Substitutions in a minibinder against a DUF4388 domain-containing protein

The target is a DUF4388 domain-containing protein from Gammaproteobacteria.

Target sequence: MPDTYQPFRNYRELLTLVSTLCEEGRTGSLFVISETNSLARIVIVAGNIIHFEYRLKKGSDAIPLFREIENGSFDFKDGKVISHKPAPLPATETVLAQLGGKPVKPAAQAPAAGAGSGATRRASTAEALEQIEQQLVDVLGPMGALVWEEHLERAGGADADLDLRQLIKDVATEIDDPEKAIGFRNRLLQGLG

Starting binder: SRNEKVIKDIRELLSYLSKVEKGEAGKELVKAVNDAIEKLPGNYFKLRVLFLMLADVVREVRKIKREGKKDAKELISELVEELVINIKDLAS

Predicted structure:
Amino acid sequence: MPDTYQPFRNYRELLTLVSTLCEEGRTGSLFVISETNSLARIVIVAGNIIHFEYRLKKGSDAIPLFREIENGSFDFKDGKVISHKPAPLPATETVLAQLGGKPVKPAAQAPAAGAGSGATRRASTAEALEQIEQQLVDVLGPMGALVWEEHLERAGGADADLDLRQLIKDVATEIDDPEKAIGFRNRLLQGLG
Amino acid sequence: SRNEKVIKDIRELLSYLSKVEKGEAGKELVKAVNDAIEKLPGNYFKLRVLFLMLADVVREVRKIKREGKKDAKELISELVEELVINIKDLAS
Repeated sequence: MPDTYQPFRNYRELLTLVSTLCEEGRTGSLFVISETNSLARIVIVAGNIIHFEYRLKKGSDAIPLFREIENGSFDFKDGKVISHKPAPLPATETVLAQLGGKPVKPAAQAPAAGAGSGATRRASTAEALEQIEQQLVDVLGPMGALVWEEHLERAGGADADLDLRQLIKDVATEIDDPEKAIGFRNRLLQGLG
Repeated sequence: SRNEKVIKDIRELLSYLSKVEKGEAGKELVKAVNDAIEKLPGNYFKLRVLFLMLADVVREVRKIKREGKKDAKELISELVEELVINIKDLAS
């Protein structure tokens, strides 16, 4: 039956939950659905995190994304855990420290007082990438984030020297409805100038 | 009834999983899985988890096929088997 899950109202409650499961020496799988309909799966054995996955990232790569969660719902399934070849993951103490050590990501990075044009360009690129993803999720739904990550990875990742116009055209091919695809491209291409 | 709706949704999930096991991971399957997730009532948490896991499996299969791995069939089968186990555990 669908009614065993519990809500969490902020990231601090989620972090407390994960910390408590580890402290109590629990064994099981923690499933989290975030406010963006993204799934986290955290497998804990005798209080040790042996799998950490969120938005297709596994291990340490998932931690920065997980820290961005603002609210959602969770369920912890006690008992039997599924064994997989996990991505590299630090000791549980380190994972918990990383989950709780950094403050909430600043609201949209203000232009840094940094001197380097490279840093400014990267911040502007990051904002453009977030817009493309958001628009793709608006059109495709929950799988939009997954489709987006596939295309971004193929293009070399967020830190690469990206051709944003080509990237927009490429992800638009994933949109079945021609009118929605054209609208998506036009909105985003106009935003780039 | 709710039990009948849950059984129908699980059968739908298994149908998509069968297609993934045969190697389907194209735009039509992505759309079908997205549509299924959007149709789920908000209070069907376990079913939503299962469909989101299916979405993750589709993503991994797309990656495996893109990378041209020689053991793609075995990797896909392992992903499918893991999801089947989770279906049994979460549906019980």

Every structure and every effect on binding described here comes from computation rather than experiment.

The first mutant combines E38P, D56S and E78K, and it scores below the starting binder, which remains the template. In helix 3, Ser56 replaces Asp56's repulsion from the target's Glu53 with a hydrogen bond, but gives up contact with the target's Leu56. Binder position 38 makes no lasting contact either way, and Lys78 loses a marginal one. Proline may strain helix 2, though the three effects cannot be separated.

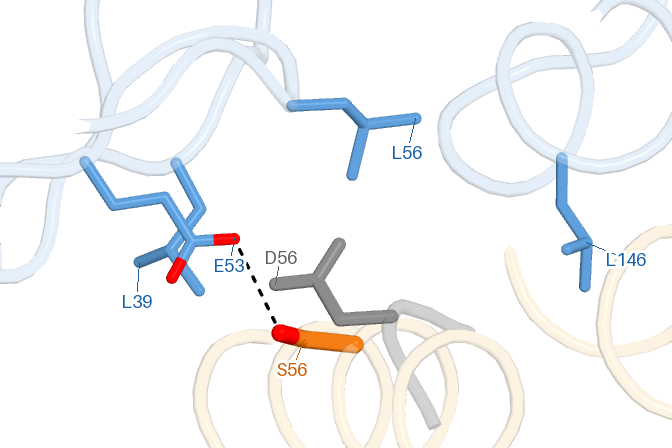
D56S near target Glu53 and Leu56, with the old side chain in gray, the new one in orange and target residues in blue. Throughout, dashed lines are the polar contacts of just the one model drawn; some don't hold up in repeat predictions, and the text doesn't count them.

With N34D, E38F and F45Y, computed binding goes down. Phe45, in binder helix 3, lies against the target's Tyr5, Phe31, Ile33, Ser73, Phe74 and Asp75. Tyr45 keeps Tyr5 and Ser73 and reaches Asp3, but leaves the rest as the binder repositions. Asp34 also loses Asn34's hydrogen bond to the backbone of target Leu140, while Phe38 finds no partner. Either loss could be responsible.

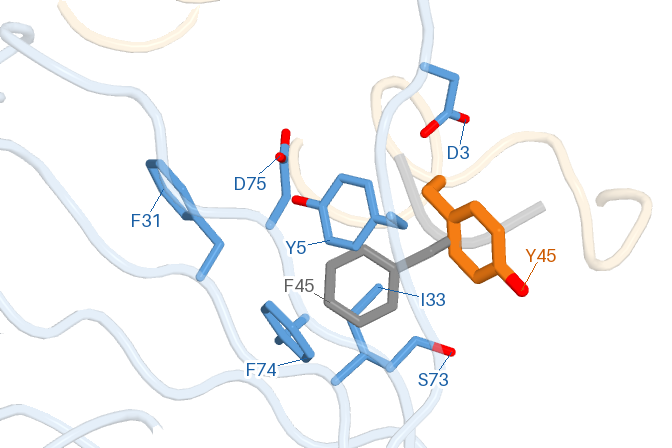
F45Y with target Asp3, Tyr5, Phe31, Ile33 and Ser73 to Asp75.

K27Y, L52Y and E60W together are predicted to destabilize the complex greatly. Binder Leu52 rests on the target's Ile33 and Leu39, whereas Tyr52 turns to Asn37 and Pro142. Tyr27 and Trp60 find contacts with target Glu150 and Leu56, but binder Phe45, Arg48 and Val49 each lose some of theirs. The added bulk may keep helix 3 from seating closely.

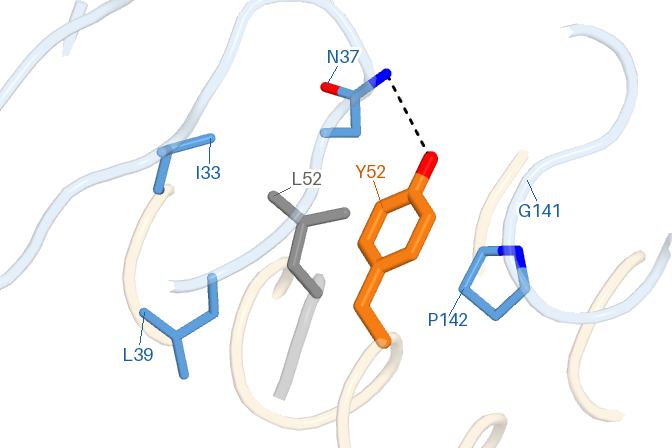
L52Y among target Ile33, Asn37, Leu39 and Pro142.

The modelled interaction gets much weaker with L52D, R59F and E82R. Asp52 loses target Ile33 and puts a charge beside Leu39, probably a costly place to shed water. Phe59 moves from the target's Leu56 and Leu146 to its acidic Glu149 and Glu150. Arg82 cannot keep Glu82's salt bridge to target Arg41, and the binder settles differently.

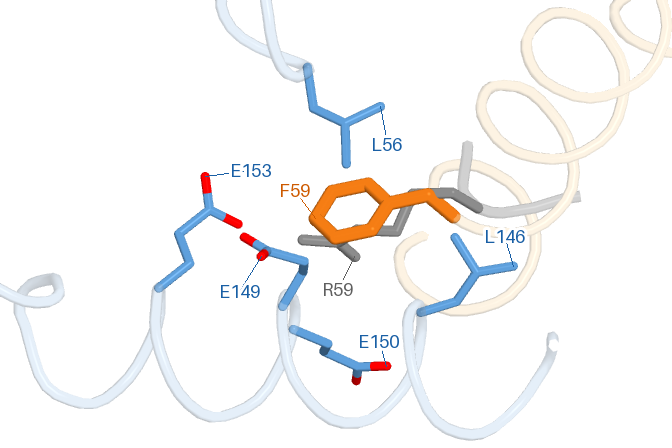
R59F with target Leu56, Leu146, Glu149 and Glu150.

N43H leaves computed binding about the same, so the template stays. This binder loop residue only grazes the target's Asp3 and Tyr5 as either asparagine or histidine, which suggests that little depends on it.

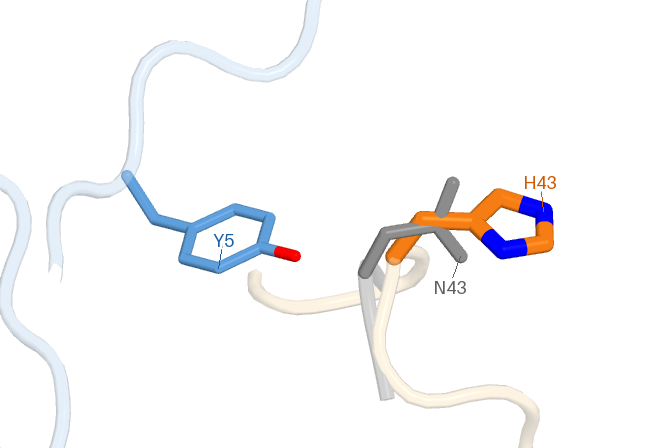
N43H near target Tyr5, with the old binder overlaid on the new pose.

The combination of E60L, R62Y and K63G is expected to hurt. Binder Arg62 forms a salt bridge with target Glu150. Tyr62 hydrogen-bonds to that glutamate and touches Leu146, but lacks the complementary charge. Positions 60 and 63 have little contact before or after, although glycine may loosen helix 3.

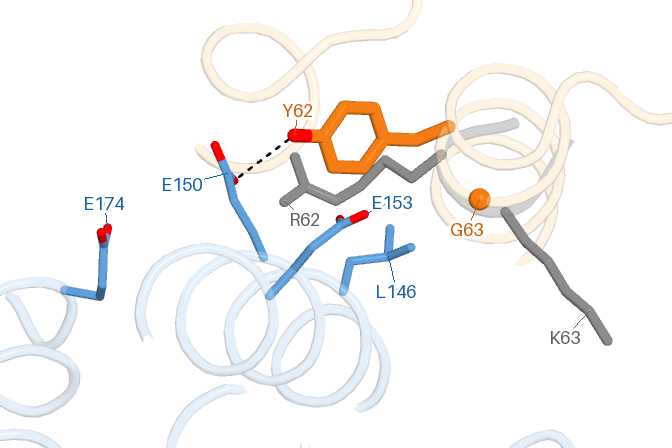
R62Y and K63G near target Leu146, Glu150 and Glu174.

E82D scores about level with the template. The shorter side chain in binder helix 4 loses the salt bridge to target Arg41 and the contacts with Ile82 and His84, and it sits near the like-charged Glu53. Apparently Glu82's interactions are worth little on balance.

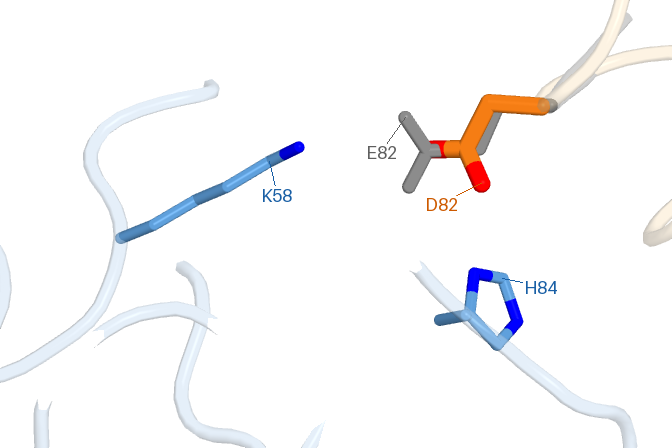
E82D near target Lys58 and His84, with the old binder superimposed on the new pose.

A55K also makes no real difference to the prediction. Binder Ala55 touches target Met143, while Lys55 has no persistent partner. The binder adjusts its position and its Asn34 leaves Met143 too, so this region seems to have some play.

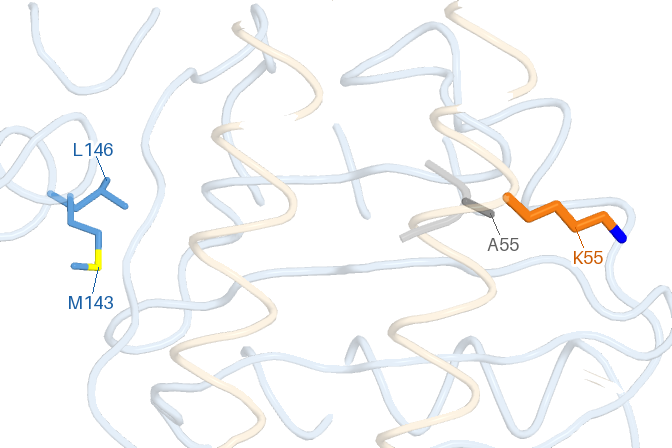
A55K beside target Met143 and Leu146.

Computed binding drops sharply with F45L, R48N and D56F. In the template, Phe45 covers its broad patch, Arg48 leans on target Ile33 and Asp56 meets target Leu56. The mutant cannot be placed reliably, so its contacts are unknown. Losing the aromatic ring at 45 is a plausible cause, but only an inference.

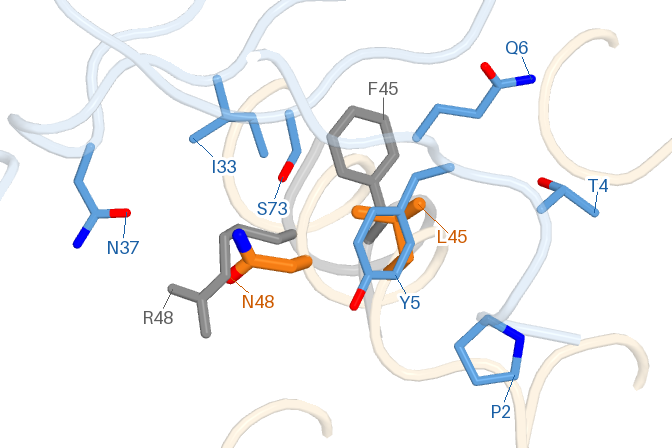
F45L and R48N, laid onto the template's pose, near target Tyr5, Ile33, Asn37 and Ser73.

F45W scores much like the template and is not kept. Trp45 retains all of phenylalanine's partners and adds hydrogen bonds to target Ser73 and, through the backbone, Asp3. The site evidently has room for a larger ring, though the extra bonds bring no predicted gain.

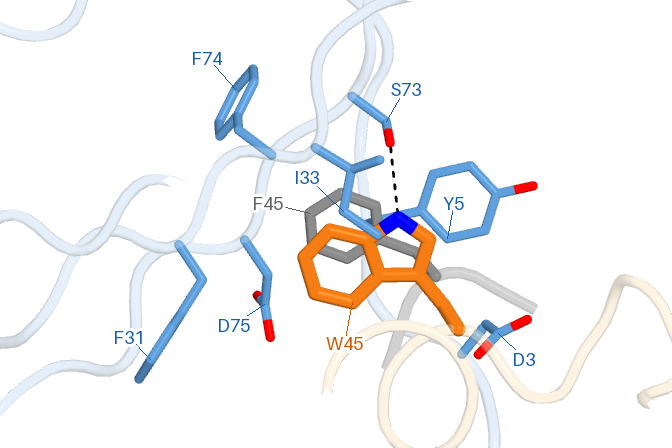
F45W against target Asp3, Tyr5, Phe31, Ile33 and Ser73 to Asp75.

L52F is predicted to destabilize the complex. Phe52 keeps target Leu39 but trades Ile33 for the polar Asn37. Tyrosine and aspartate lose Ile33 as well, and this single substitution supports the idea that leucine's shape matters here, beyond its hydrophobicity.

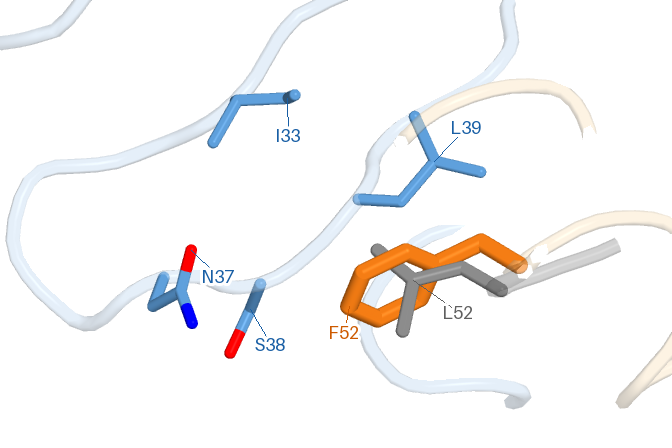
L52F with target Ile33, Asn37, Ser38 and Leu39.

With V49M, the modelled interaction gets far weaker. Val49, in binder helix 3, nestles among the target's Phe31, Ile33 and Leu39, while Met49 touches only Phe31. The compact, branched valine presumably fills a space that a longer chain cannot fit.

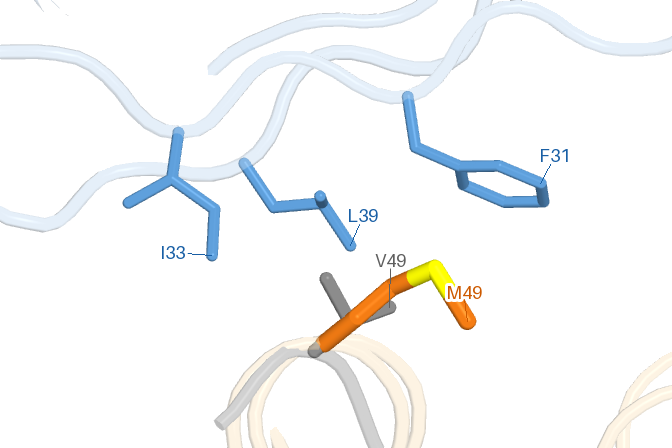
V49M beside target Phe31, Ile33 and Leu39.

E82Q, I85K and D89Y together score far above the template, and this mutant replaces it. All three lie in binder helix 4. Asp89 contacts only target Lys77. Tyr89 keeps that backbone hydrogen bond, spreads across Ser29, Phe31, Lys77, Lys80, Val81 and Ile82, and hydrogen-bonds to Ser29 and the Lys80 backbone. Gln82 and Lys85 give up their earlier contacts for hydrogen bonds to target Ser83. Tyrosine, with a ring to bury and a hydroxyl to pair, looks like the main contributor, but it is not tested alone.

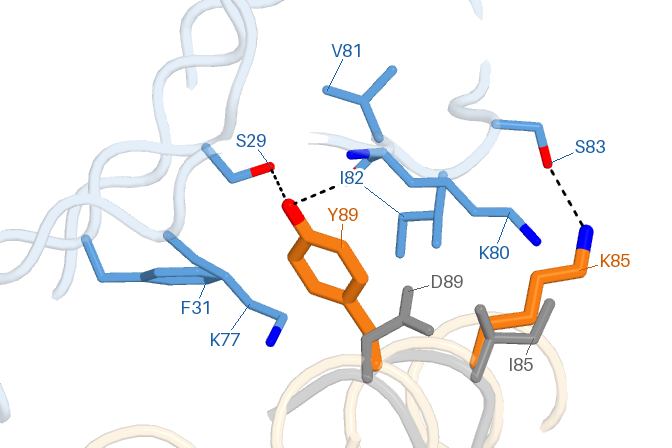
D89Y and I85K with target Ser29, Phe31, Lys77 and Lys80 to Ser83, the old binder overlaid on the new pose.

Reverting with Q82E leaves computed binding essentially unchanged, and the template keeps Gln82. Glutamate exchanges the hydrogen bond to the target's Ser83 backbone for salt bridges with Arg41 and Lys58, perhaps offset by repulsion from Glu53. The preceding gain therefore seems to come from position 85, position 89 or both.

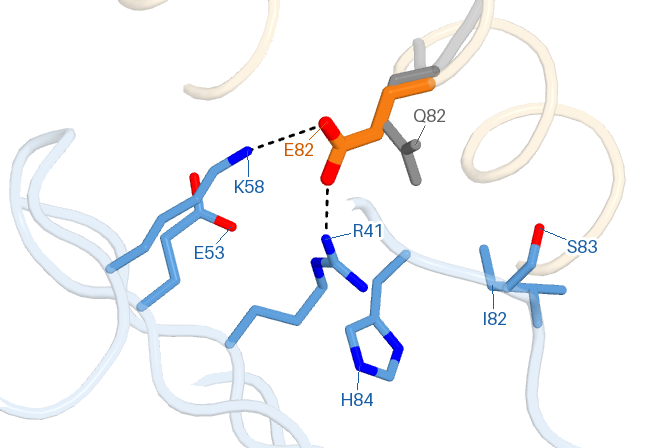
Q82E among target Arg41, Glu53, Lys58 and Ser83.

L90F is expected to hurt. Like Leu90, binder Phe90 touches target Phe31, and it also reaches Lys77. However, Tyr89 loses its hydrogen bond to target Ser29, and Gln82 and Lys85 lose theirs to Ser83. Despite a new bond from binder Asn86 to the Ser83 backbone, the larger ring seems to disturb the fit of helix 4.

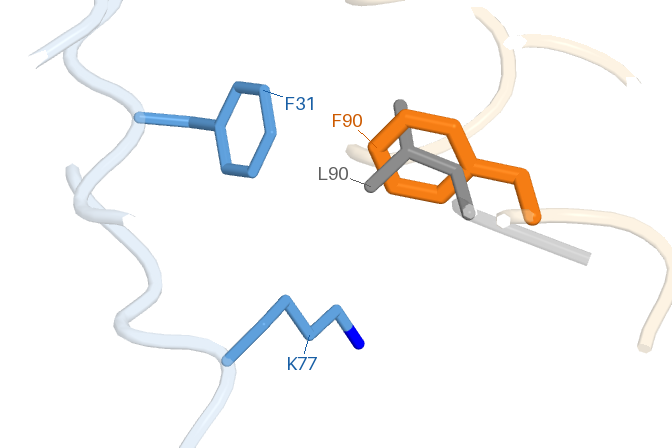
L90F next to target Phe31 and Lys77.

P41K is predicted to stabilize the complex and joins the template. Neither residue, in binder helix 2, has a lasting contact with the target, so the effect is probably indirect. The binder shifts, bringing its helix 1 residues Asp9, Glu12 and Leu13 against target Pro142, while its Val30, Asn34 and Met53 leave Leu146, Met143 and Leu39, respectively. Removing proline may let the helices rearrange, but the contacts do not establish why that helps.

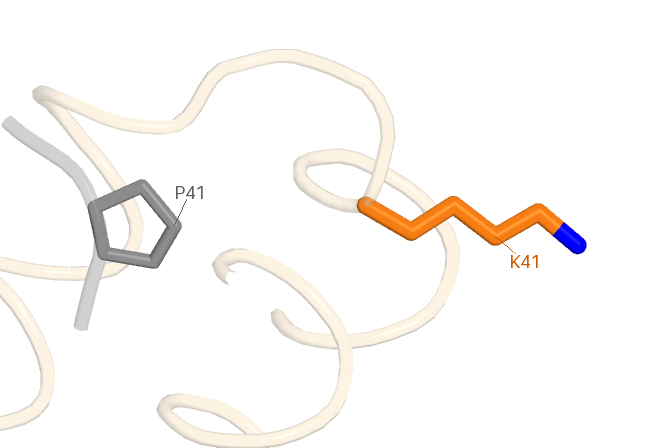
P41K, with the old binder overlaid on the new pose and no target residue near enough to draw.

The best design carries P41K, E82Q, I85K and D89Y. It scores far above the start, and its interface is predicted with confidence.

Final binder: SRNEKVIKDIRELLSYLSKVEKGEAGKELVKAVNDAIEKLKGNYFKLRVLFLMLADVVREVRKIKREGKKDAKELISELVEQLVKNIKYLAS

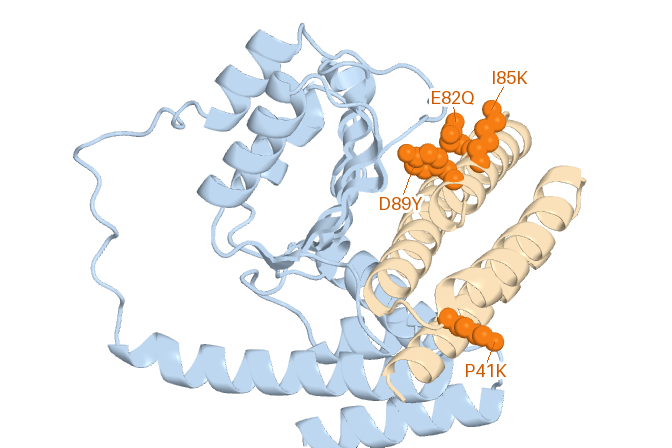
The final complex, with the target in pale blue, the binder in pale orange and the changed side chains as orange spheres.

The predictions favor a binder whose helix 3 fits closely over the target's Phe31, Ile33 and Leu39, with phenylalanine or tryptophan at 45, compact valine at 49 and leucine at 52. In helix 4, they favor Tyr89 reaching target Ser29 and the stretch from Lys77 to Ile82, accompanied by Lys85 and Leu90. The target's Pro142, Met143 and Leu146 are covered by binder residues including Leu13, Tyr16, Phe51 and Val58. Binder Arg59 and Arg62 complement the target's Glu149, Glu150 and Glu174, although their value is never isolated.

Binder positions 43, 55 and 82 tolerate the single substitutions tried, and lysine is preferred to proline at 41. The main thing the predictions advise against is extra bulk at 49, 52 or 90, where even a hydrophobic replacement lowers computed binding. On weaker evidence from combined mutants, they also disfavor a charge at 52, tyrosine or leucine at 45, and removing the arginines that face the acidic patch.